# Nanobody mutations against a domain of collagen XXI

The target is the thrombospondin N-terminal-like domain of the human collagen α1(XXI) chain. Its binding site combines a partly hydrophobic β-strand surface with loops rich in charged residues.

Target sequence: GFDILLGLDVNKKVKKRIQLSPKKIKGYEVTSKVDLSELTSNVFPEGLPPSYVFVSTQRFKVKKIWDLWRILTIDGRPQIAVTLNGVDKILLFTTTSVINGSQVVTFANPQVKTLFDEGWHQIRLLVTEQDVTLYIDDQQIENKPLHPVLGILINGQTQIGKYSGKEETVQFDVQKLRIYCDP

Starting nanobody: EVQLVESGGGVVQPGGSLRLSCAASGFTFSDYALYWYRQAAGIERELIASIYSGGSTTYVDSVKGRFTISRDNSENTMYLQMNSLRAEDTGLYYCARVEYDYVWGSYEYFDYWGQGTLVTVSS

Computed backbone of the complex, before any changes:
């Protein structure tokens, strides 16, 4: 698997820590002054497989539209993104597509609104070649079909915690952000 | 109102150097990635280099090792240092700001361009 927090050097870039649980697991308090970006070739040197699991644990107060995780082309276009839309309280998943280069899947189930209650939540996206399934706090929320995907280009940047379309960092707390690529 | 103004173009011999500038106004400069594109006669604009707000850079293969992109957020200015220039580097050089937003489950792209500055590499 890939630890995106390690891949973006979050432990070196984010100085503020959060005591999270009785296990004394610490999270990171990300401020607007931190830039959590890295060349995709350094994080995912062989790209991503068509099937993988994305897992993140975060809390945030942001009411705008922001990308929890994104992989950009060299000219700044999203190839993959997990987007939290605080205006409509929905989750968007963007990935590549053979049909139009990219596709966006909208998760608007009322249970998705729970993500926006300013509390800690785990997001899990199970991505296969045919569909994507959203889990929130270990509960399956919704499964949606995907068109066949393309591989990603690794010549741009991988980023976490950015407002959509911008390089401005979102204030949020994170303890986990990982990709699992098990066969 | 977003404005991007390129400068520093000119005529130079092969193997020479030029430094281009892009002065930006009308937006919070540090919030955006910025890009240099170039356009040779009869060809579509091509991306050559990008710089992100934290200073991370990317380059296309044809300029890697010869060109250096940089930014000074205190001066709202992006730069392109071009060394070891070749005839195929001749063209109009543009700085750009790219923005996108989600609208009804898809992206809308908003590109802001300067007027361009001409670089001619010839003996």
């Amino acid at each position: 698997g890939f630890d995106i927090l390690l891949g973006l050097d979050v432990n070196k870039k984010v100085k503020k820590r959060i005591q999270l649980s009785p296990k004394k697991i610490k999270g990171y308090e990300v401020t607007s002054k931190v830039d959590l970006s890295e060349l995709t070739s350094n994080v995912f040197p062989e790209g991503l497989p068509p099937s993988y699991v994305f897992v993140s644990t975060q809390r945030f107060k942001v009411k705008k539209i922001w990308d929890l995780w994104r992989i950009l082309t060299i000219d700044g276009r999203p190839q993959i993104a997990v987007t939290l839309n605080g205006v409509d309280k929905i989750l968007l998943f963007t990935t590549t597509s053979v049909i139009n280069g990219s596709q966006v899947v909208t998760f608007a189930n009322p249970q998705v609104k729970t993500l926006f209650d300013e509390g800690w939540h785990q997001i899990r996206l199970l991505v296969t070649e045919q569909d994507v399934t959203l889990y929130i706090d270990d509960q399956q929320i919704e499964n949606k079909p995907l068109h066949p995907v393309l591989g990603i280009l690794i010549n741009g940047q991988t980023q976490i915690g950015k407002y959509s379309g911008k390089e401005e960092t979102v204030q949020f707390d994170v303890q986990k952000l990982r990709i699992y690529c098990d066969p | 109102e977003v404005q991007l103004v390129e400068s520093g173009g000119g005529v130079v011999q092969p193997g020479g150097s030029l430094r281009l500038s892009c002065a930006a106004s009308g937006f919070t400069f540090s919030d955006y990635a910025l890009y240099w594109y170039r356009q040779a006669a009869g060809i579509e604009r091509e991306l050559i280099a990008s710089i992100y707000s934290g200073g991370s850079t990317t380059y296309v293969d044809s300029v890697k090792g010869r060109f250096t992109i940089s930014r000074d957020n205190s001066e709202n200015t992006m730069y392109l240092q071009m060394n070891s220039l070749r005839a195929e580097d001749t063209g109009l050089y543009y700085c750009a700001r790219v923005e996108y937003d989600y609208v009804w489950g898809s992206y809308e792209y908003f590109d802001y361009w300067g007027q361009g500055t001409l670089v001619t590499v010839s003996s």

All structures and binding changes are computed, and none is confirmed by experiment. Numbering runs sequentially along each chain rather than following an antibody scheme, and residues belong to the nanobody unless marked as the target's. Each mutant is built on and compared with the current lead, initially the starting nanobody.

## 1. A33Q/T58N

With A33Q/T58N, predicted binding comes out far weaker. Originally, A33 in CDR1 lies against target E167, and T58 in CDR2 against target I74. Glutamine may crowd the space alanine occupies, but the mutant cannot be placed reliably and neither mutation is isolated. The starting nanobody remains the lead.

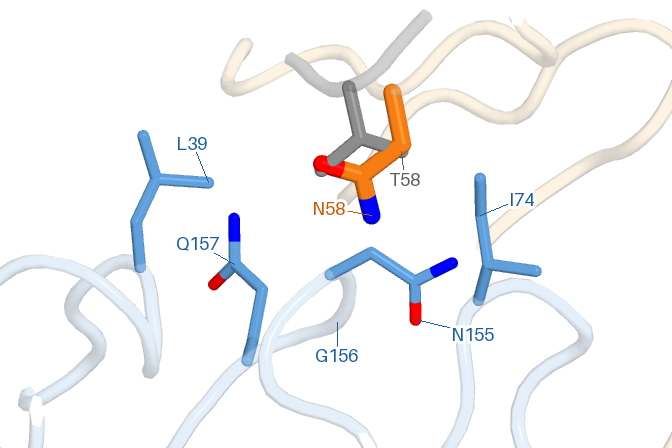
T58N near target I74, N155 and Q157, with the old side chain gray, the new one orange and target residues blue. These views use one predicted model apiece and draw its polar contacts as dashes; the text counts only contacts that most of the models share.

## 2. T58N/Y102F

Per the model, T58N/Y102F probably leaves affinity about unchanged. N58 keeps the contact with target I74 and adds hydrogen bonds to target Q157 and the target N155 backbone. In CDR3, F102 still meets target L92 but lacks the hydroxyl that bonded to target T83. Gain and loss may cancel, and neither mutation is kept.

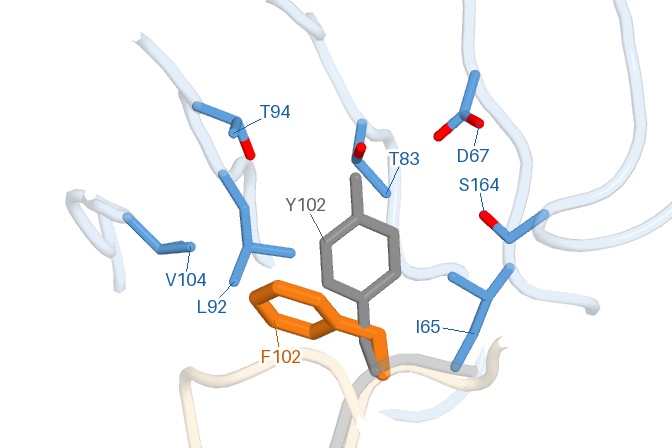
Y102F among target T83, L92 and V104.

## 3. D31R/T58N

Mutant D31R/T58N shows diminished predicted binding and is dropped. D31 in CDR1 forms a backbone-to-backbone hydrogen bond with target E167 and lies near the similarly charged target E168. Arginine would seem complementary, yet no dependable complex emerges. Because mutant 2 tolerates T58N, D31R is the likelier cause.

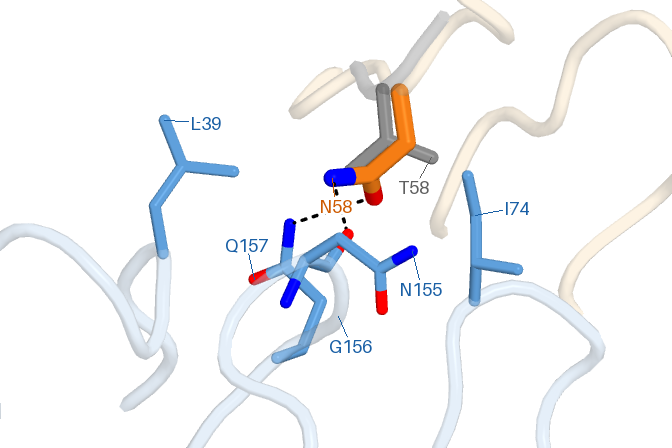
T58N beside target I74, G156 and Q157.

## 4. T58N/W104E

The T58N/W104E variant's modelled affinity seems slightly higher than the current lead's. Asparagine preserves threonine's contact with target I74, while its amide bonds to target Q157 and the backbone of target N155 and G156. Position 104 in CDR3 makes no lasting contact before or after. The new bonds plausibly help, though their effect is not isolated. This mutant becomes the lead.

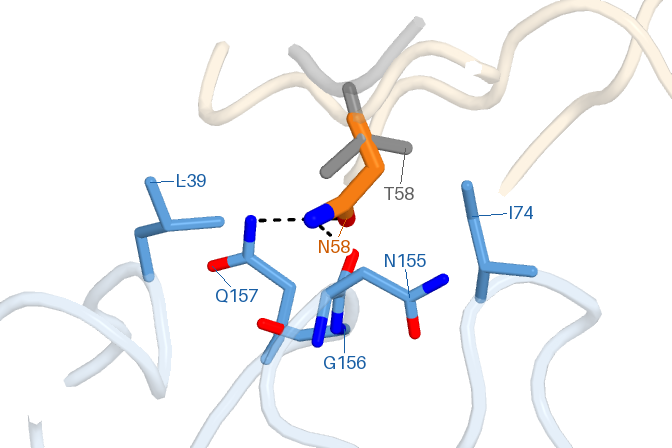
T58N with target I74, N155, G156 and Q157.

## 5. T57Q/G105F

With T57Q/G105F, computed binding comes out about equal to the current lead's. Position 57 in CDR2 only grazes target L39 and Q157 in either form, and F105 in CDR3 merely brushes target V104 and T106. Both appear too peripheral for added bulk to matter, and neither is kept.

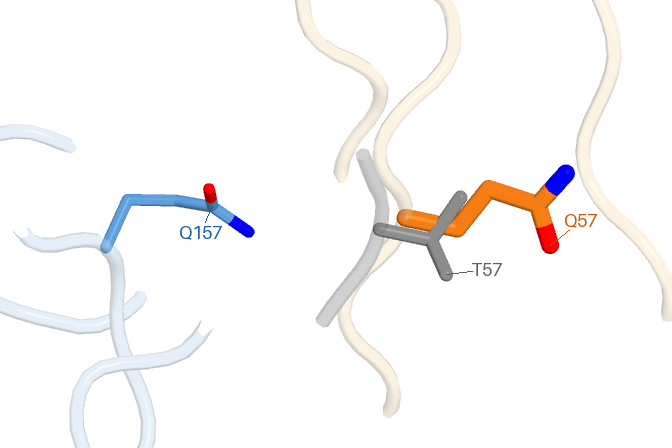
T57Q near target Q157.

## 6. V98L/E104W

Per the model, V98L/E104W probably lowers affinity slightly. In CDR3, leucine rests against target D75, which valine hardly reaches, while W104 remains unengaged. Pressing a hydrocarbon against a carboxylate may be unfavorable because it displaces water without supplying a hydrogen bond. The lead stands.

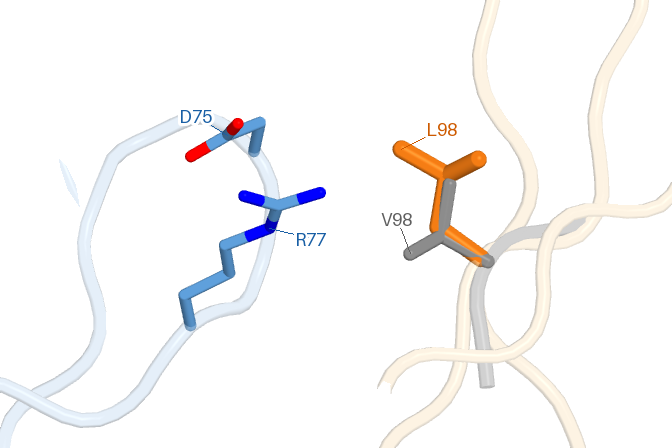
V98L near target D75 and R77.

## 7. Y102W/E104S

Mutant Y102W/E104S roughly preserves predicted binding. In the current lead, Y102 leans on target L92. Tryptophan also covers target I65, T83 and V104 and bonds to target S164, while S104 finds no steady partner. Losses elsewhere, including A33 against target E167, may offset the larger ring's reach. Neither mutation is retained.

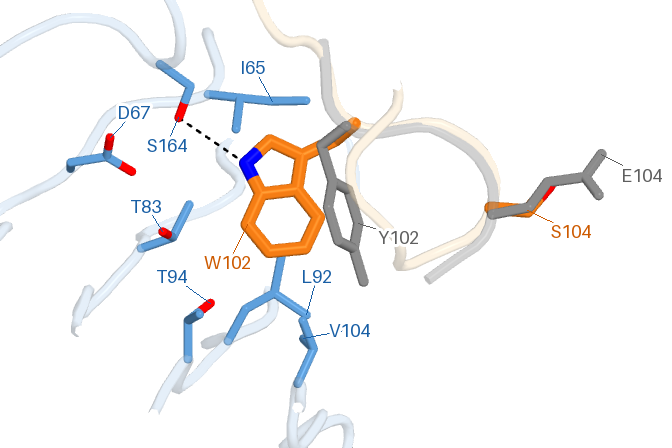
Y102W/E104S with target I65, T83, L92 and S164.

## 8. Y109W

The Y109W variant's computed affinity appears about the same as the current lead's. Y109 in CDR3 lies against target R77, and tryptophan extends this contact to target P78, while A33 loses touch with target E167. Either aromatic ring seems to suit the arginine. The lead is unchanged.

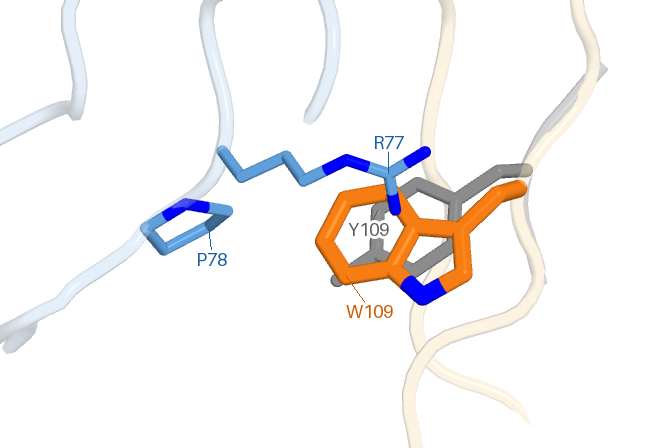
Y109W beside target R77 and P78.

## 9. V98T/E104W

With V98T/E104W, predicted binding comes out slightly stronger. Threonine resembles valine in size, but turns a glancing contact with target D75 into a hydrogen bond to its backbone. W104 stays unengaged. Mutant 6 differs only at position 98, so the small polar residue is favored over leucine here. This mutant becomes the lead.

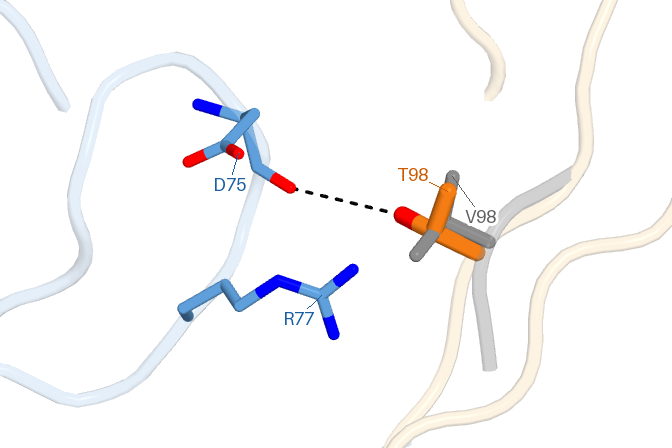
V98T near target D75 and R77.

## 10. T98V/W104S

Per the model, T98V/W104S probably has little effect on affinity. Valine gives up the bond to the target D75 backbone, and neither residue at 104 holds a contact. Either that bond is worth little or serine compensates in a way the contacts do not show. The lead stands.

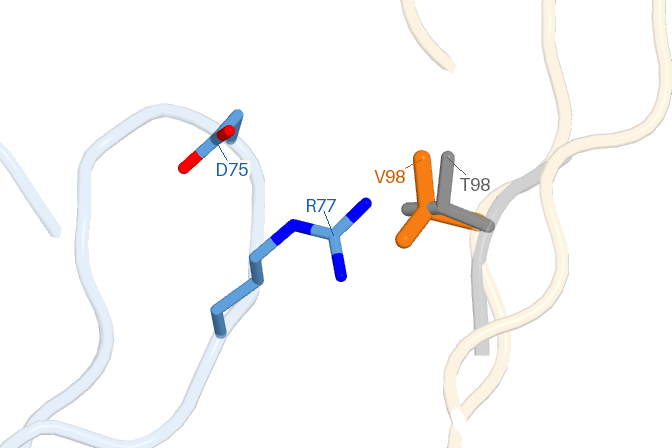
T98V near target D75 and R77.

## 11. S53H/E99Y/Y100H

Mutant S53H/E99Y/Y100H shows greatly diminished predicted binding and is discarded. In the current lead, S53 in CDR2 touches target E167, and E99 in CDR3 skims target G165. Y100 bonds to target D67 and R70 while nestling against target P78, S164 and G165. The shorter histidine may miss those bonds, but the mutant's placement is uncertain and any of the mutations could be responsible.

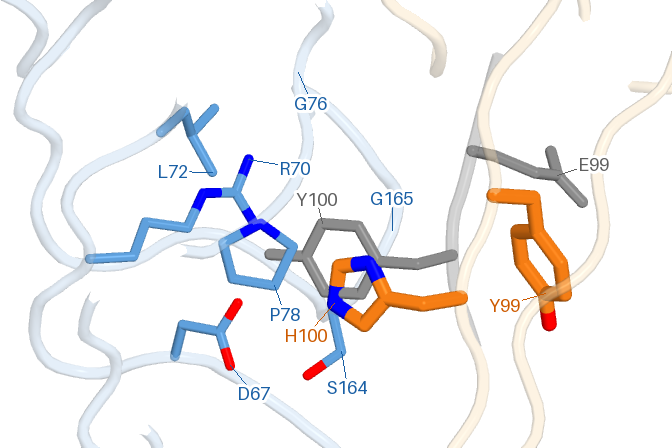
E99Y/Y100H with target D67, R70, P78 and G165.

## 12. T98V/W104S/Y109W

The T98V/W104S/Y109W variant's modelled affinity seems higher than the current lead's. W109 covers target G76 and R77, where tyrosine covered target R77 and P78. V98 forgoes the bond to target D75, and S104 remains free. Elsewhere, Y102 gains a bond to target T94, and D111 loses its salt bridge with target R77.

Only Y109W separates this design from mutant 10, yet it is neutral alongside E104 in mutant 8, so its benefit apparently depends on context. All three mutations carry forward.

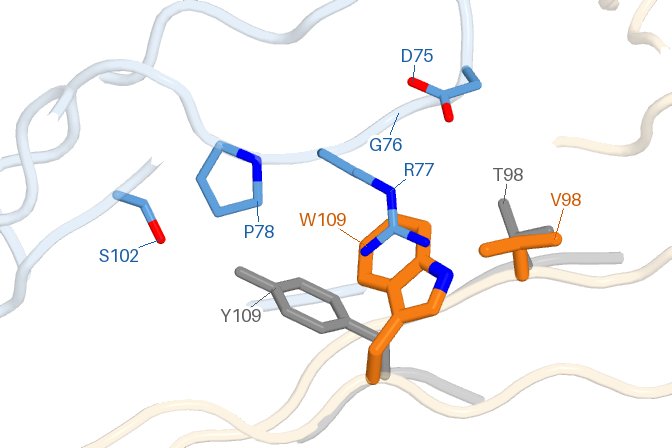
T98V/Y109W with target D75, G76, R77 and P78.

## 13. S56R/S104W/W109Y

With S56R/S104W/W109Y, computed binding comes out weaker. S56 in CDR2 scarcely reaches target Q157. Arginine presses against it and forms a salt bridge with target E38, but approaches the positive target K13, while N58 loses its bond to target Q157. W104 grazes target T106, and Y109 gives up target G76. The cost may lie with arginine or with these reversions, and none is kept.

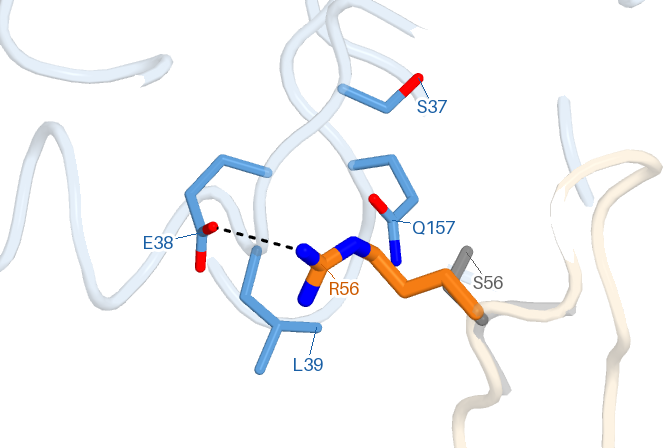
S56R near target E38 and Q157.

## 14. G54S

Per the model, G54S probably lowers affinity. In CDR2, serine bonds to target D35, which glycine only brushes. S56 and Y107 also gain bonds, but N58 loses its bond to target Q157 and W109 leaves target G76. A side chain here may shift the loop and the overall fit. Glycine stays.

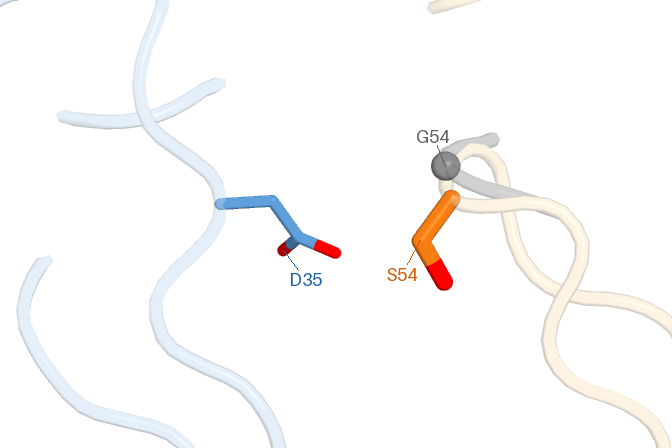
G54S beside target D35.

## 15. Y52H

Mutant Y52H shows enhanced predicted binding and becomes the lead. In CDR2, histidine keeps tyrosine's contacts with target Q157 and E167 and adds a hydrogen bond to the latter, as does the neighboring S53 backbone. The compact ring probably offers a better-placed donor and lets the loop settle around this carboxylate.

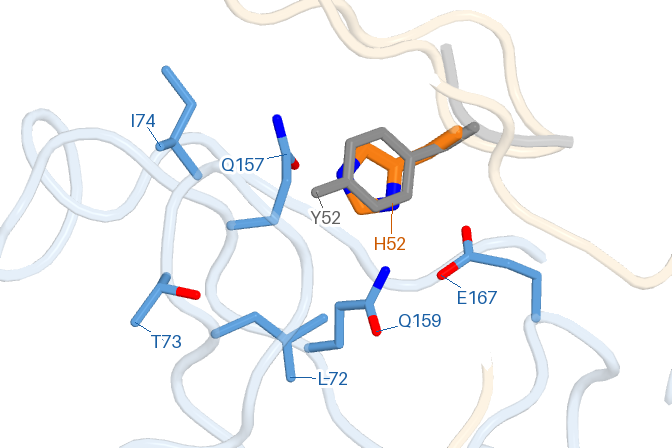
Y52H with target Q157, Q159 and E167.

## 16. A33S/S106T

The A33S/S106T variant's computed affinity appears far lower than the current lead's. Beforehand, A33 abuts target E167, whereas S106 in CDR3 only skims target V104. No reliable complex is obtained. Together with mutant 1, this suggests that position 33 has little room, although it is never changed alone. Both mutations are dropped.

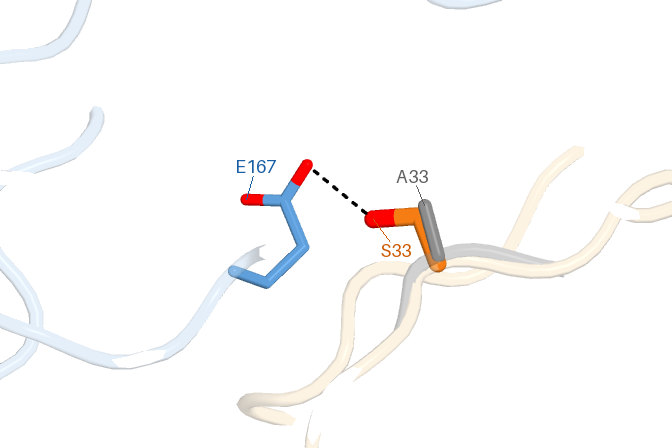
A33S beside target E167.

## 17. Y102S

With Y102S, predicted binding comes out weaker. Tyrosine spans target T83, L92, V104 and S164 and bonds to target T94, while serine bonds only to target S164. Since mutants carrying phenylalanine or tryptophan hold level, the likely cost is lost aromatic coverage of the strand surface. Tyrosine stays.

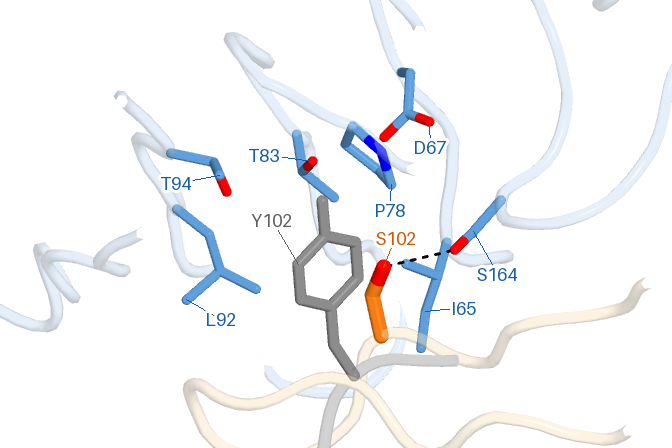
Y102S among target T83, L92, T94 and S164.

## 18. D31S/H52Y

Per the model, D31S/H52Y probably lowers affinity sharply. S31 keeps the backbone bond to target E167 and removes the like charge near target E168. However, the bonds from position 52 and the S53 backbone to target E167 both disappear. Reversing Y52H likely explains part of the drop, and D31S may add to it for reasons the contacts do not reveal. The lead stands.

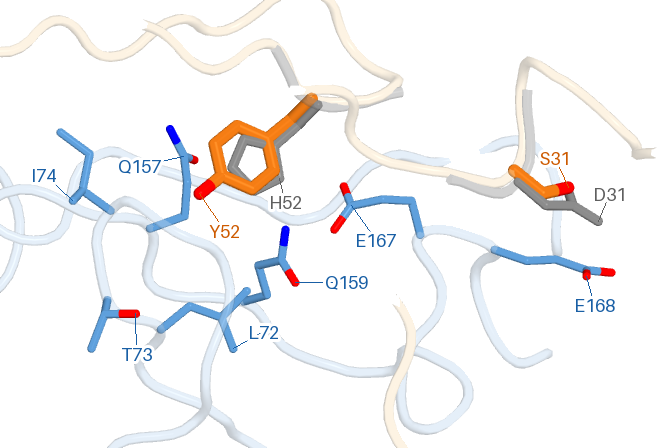
D31S/H52Y with target Q157, E167 and E168.

## The resulting design and the target's preferences

The best design is mutant 15, which carries Y52H/T58N/W104S/Y109W relative to the start. Its predicted binding is far stronger than the starting nanobody's, and its interface is modelled with moderate confidence.

Final nanobody: EVQLVESGGGVVQPGGSLRLSCAASGFTFSDYALYWYRQAAGIERELIASIHSGGSTNYVDSVKGRFTISRDNSENTMYLQMNSLRAEDTGLYYCARVEYDYVSGSYEWFDYWGQGTLVTVSS

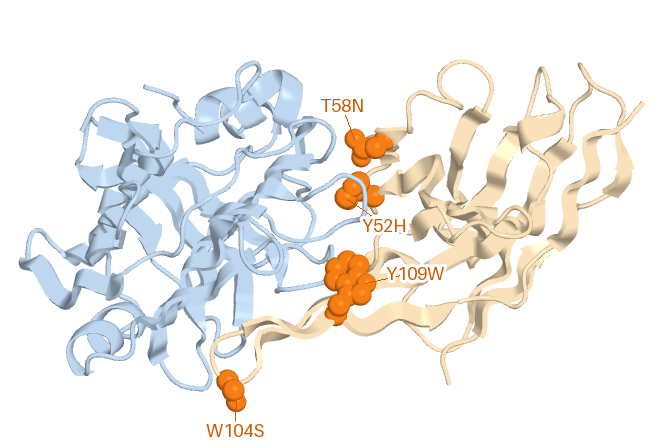
The final complex, with the target pale blue, the nanobody pale orange and side chains that differ from the start as orange spheres.

The predictions favor compact hydrogen-bonding side chains in CDR2: histidine at 52 for target E167, and asparagine at 58 for target Q157 and the nearby backbone. In CDR3 they favor aromatics: Y100 reaching target D67 and R70, a ring at 102 over target L92, and tryptophan at 109 against target R77, at least alongside S104. Position 104 itself makes no steady contact, and position 98 accepts valine or threonine.

The predictions disfavor serine at 54 or 102, even though each forms new hydrogen bonds. With less certainty, because the mutations come in combinations, they also argue against enlarging A33, replacing D31 or Y100, and introducing leucine at 98 or arginine at 56.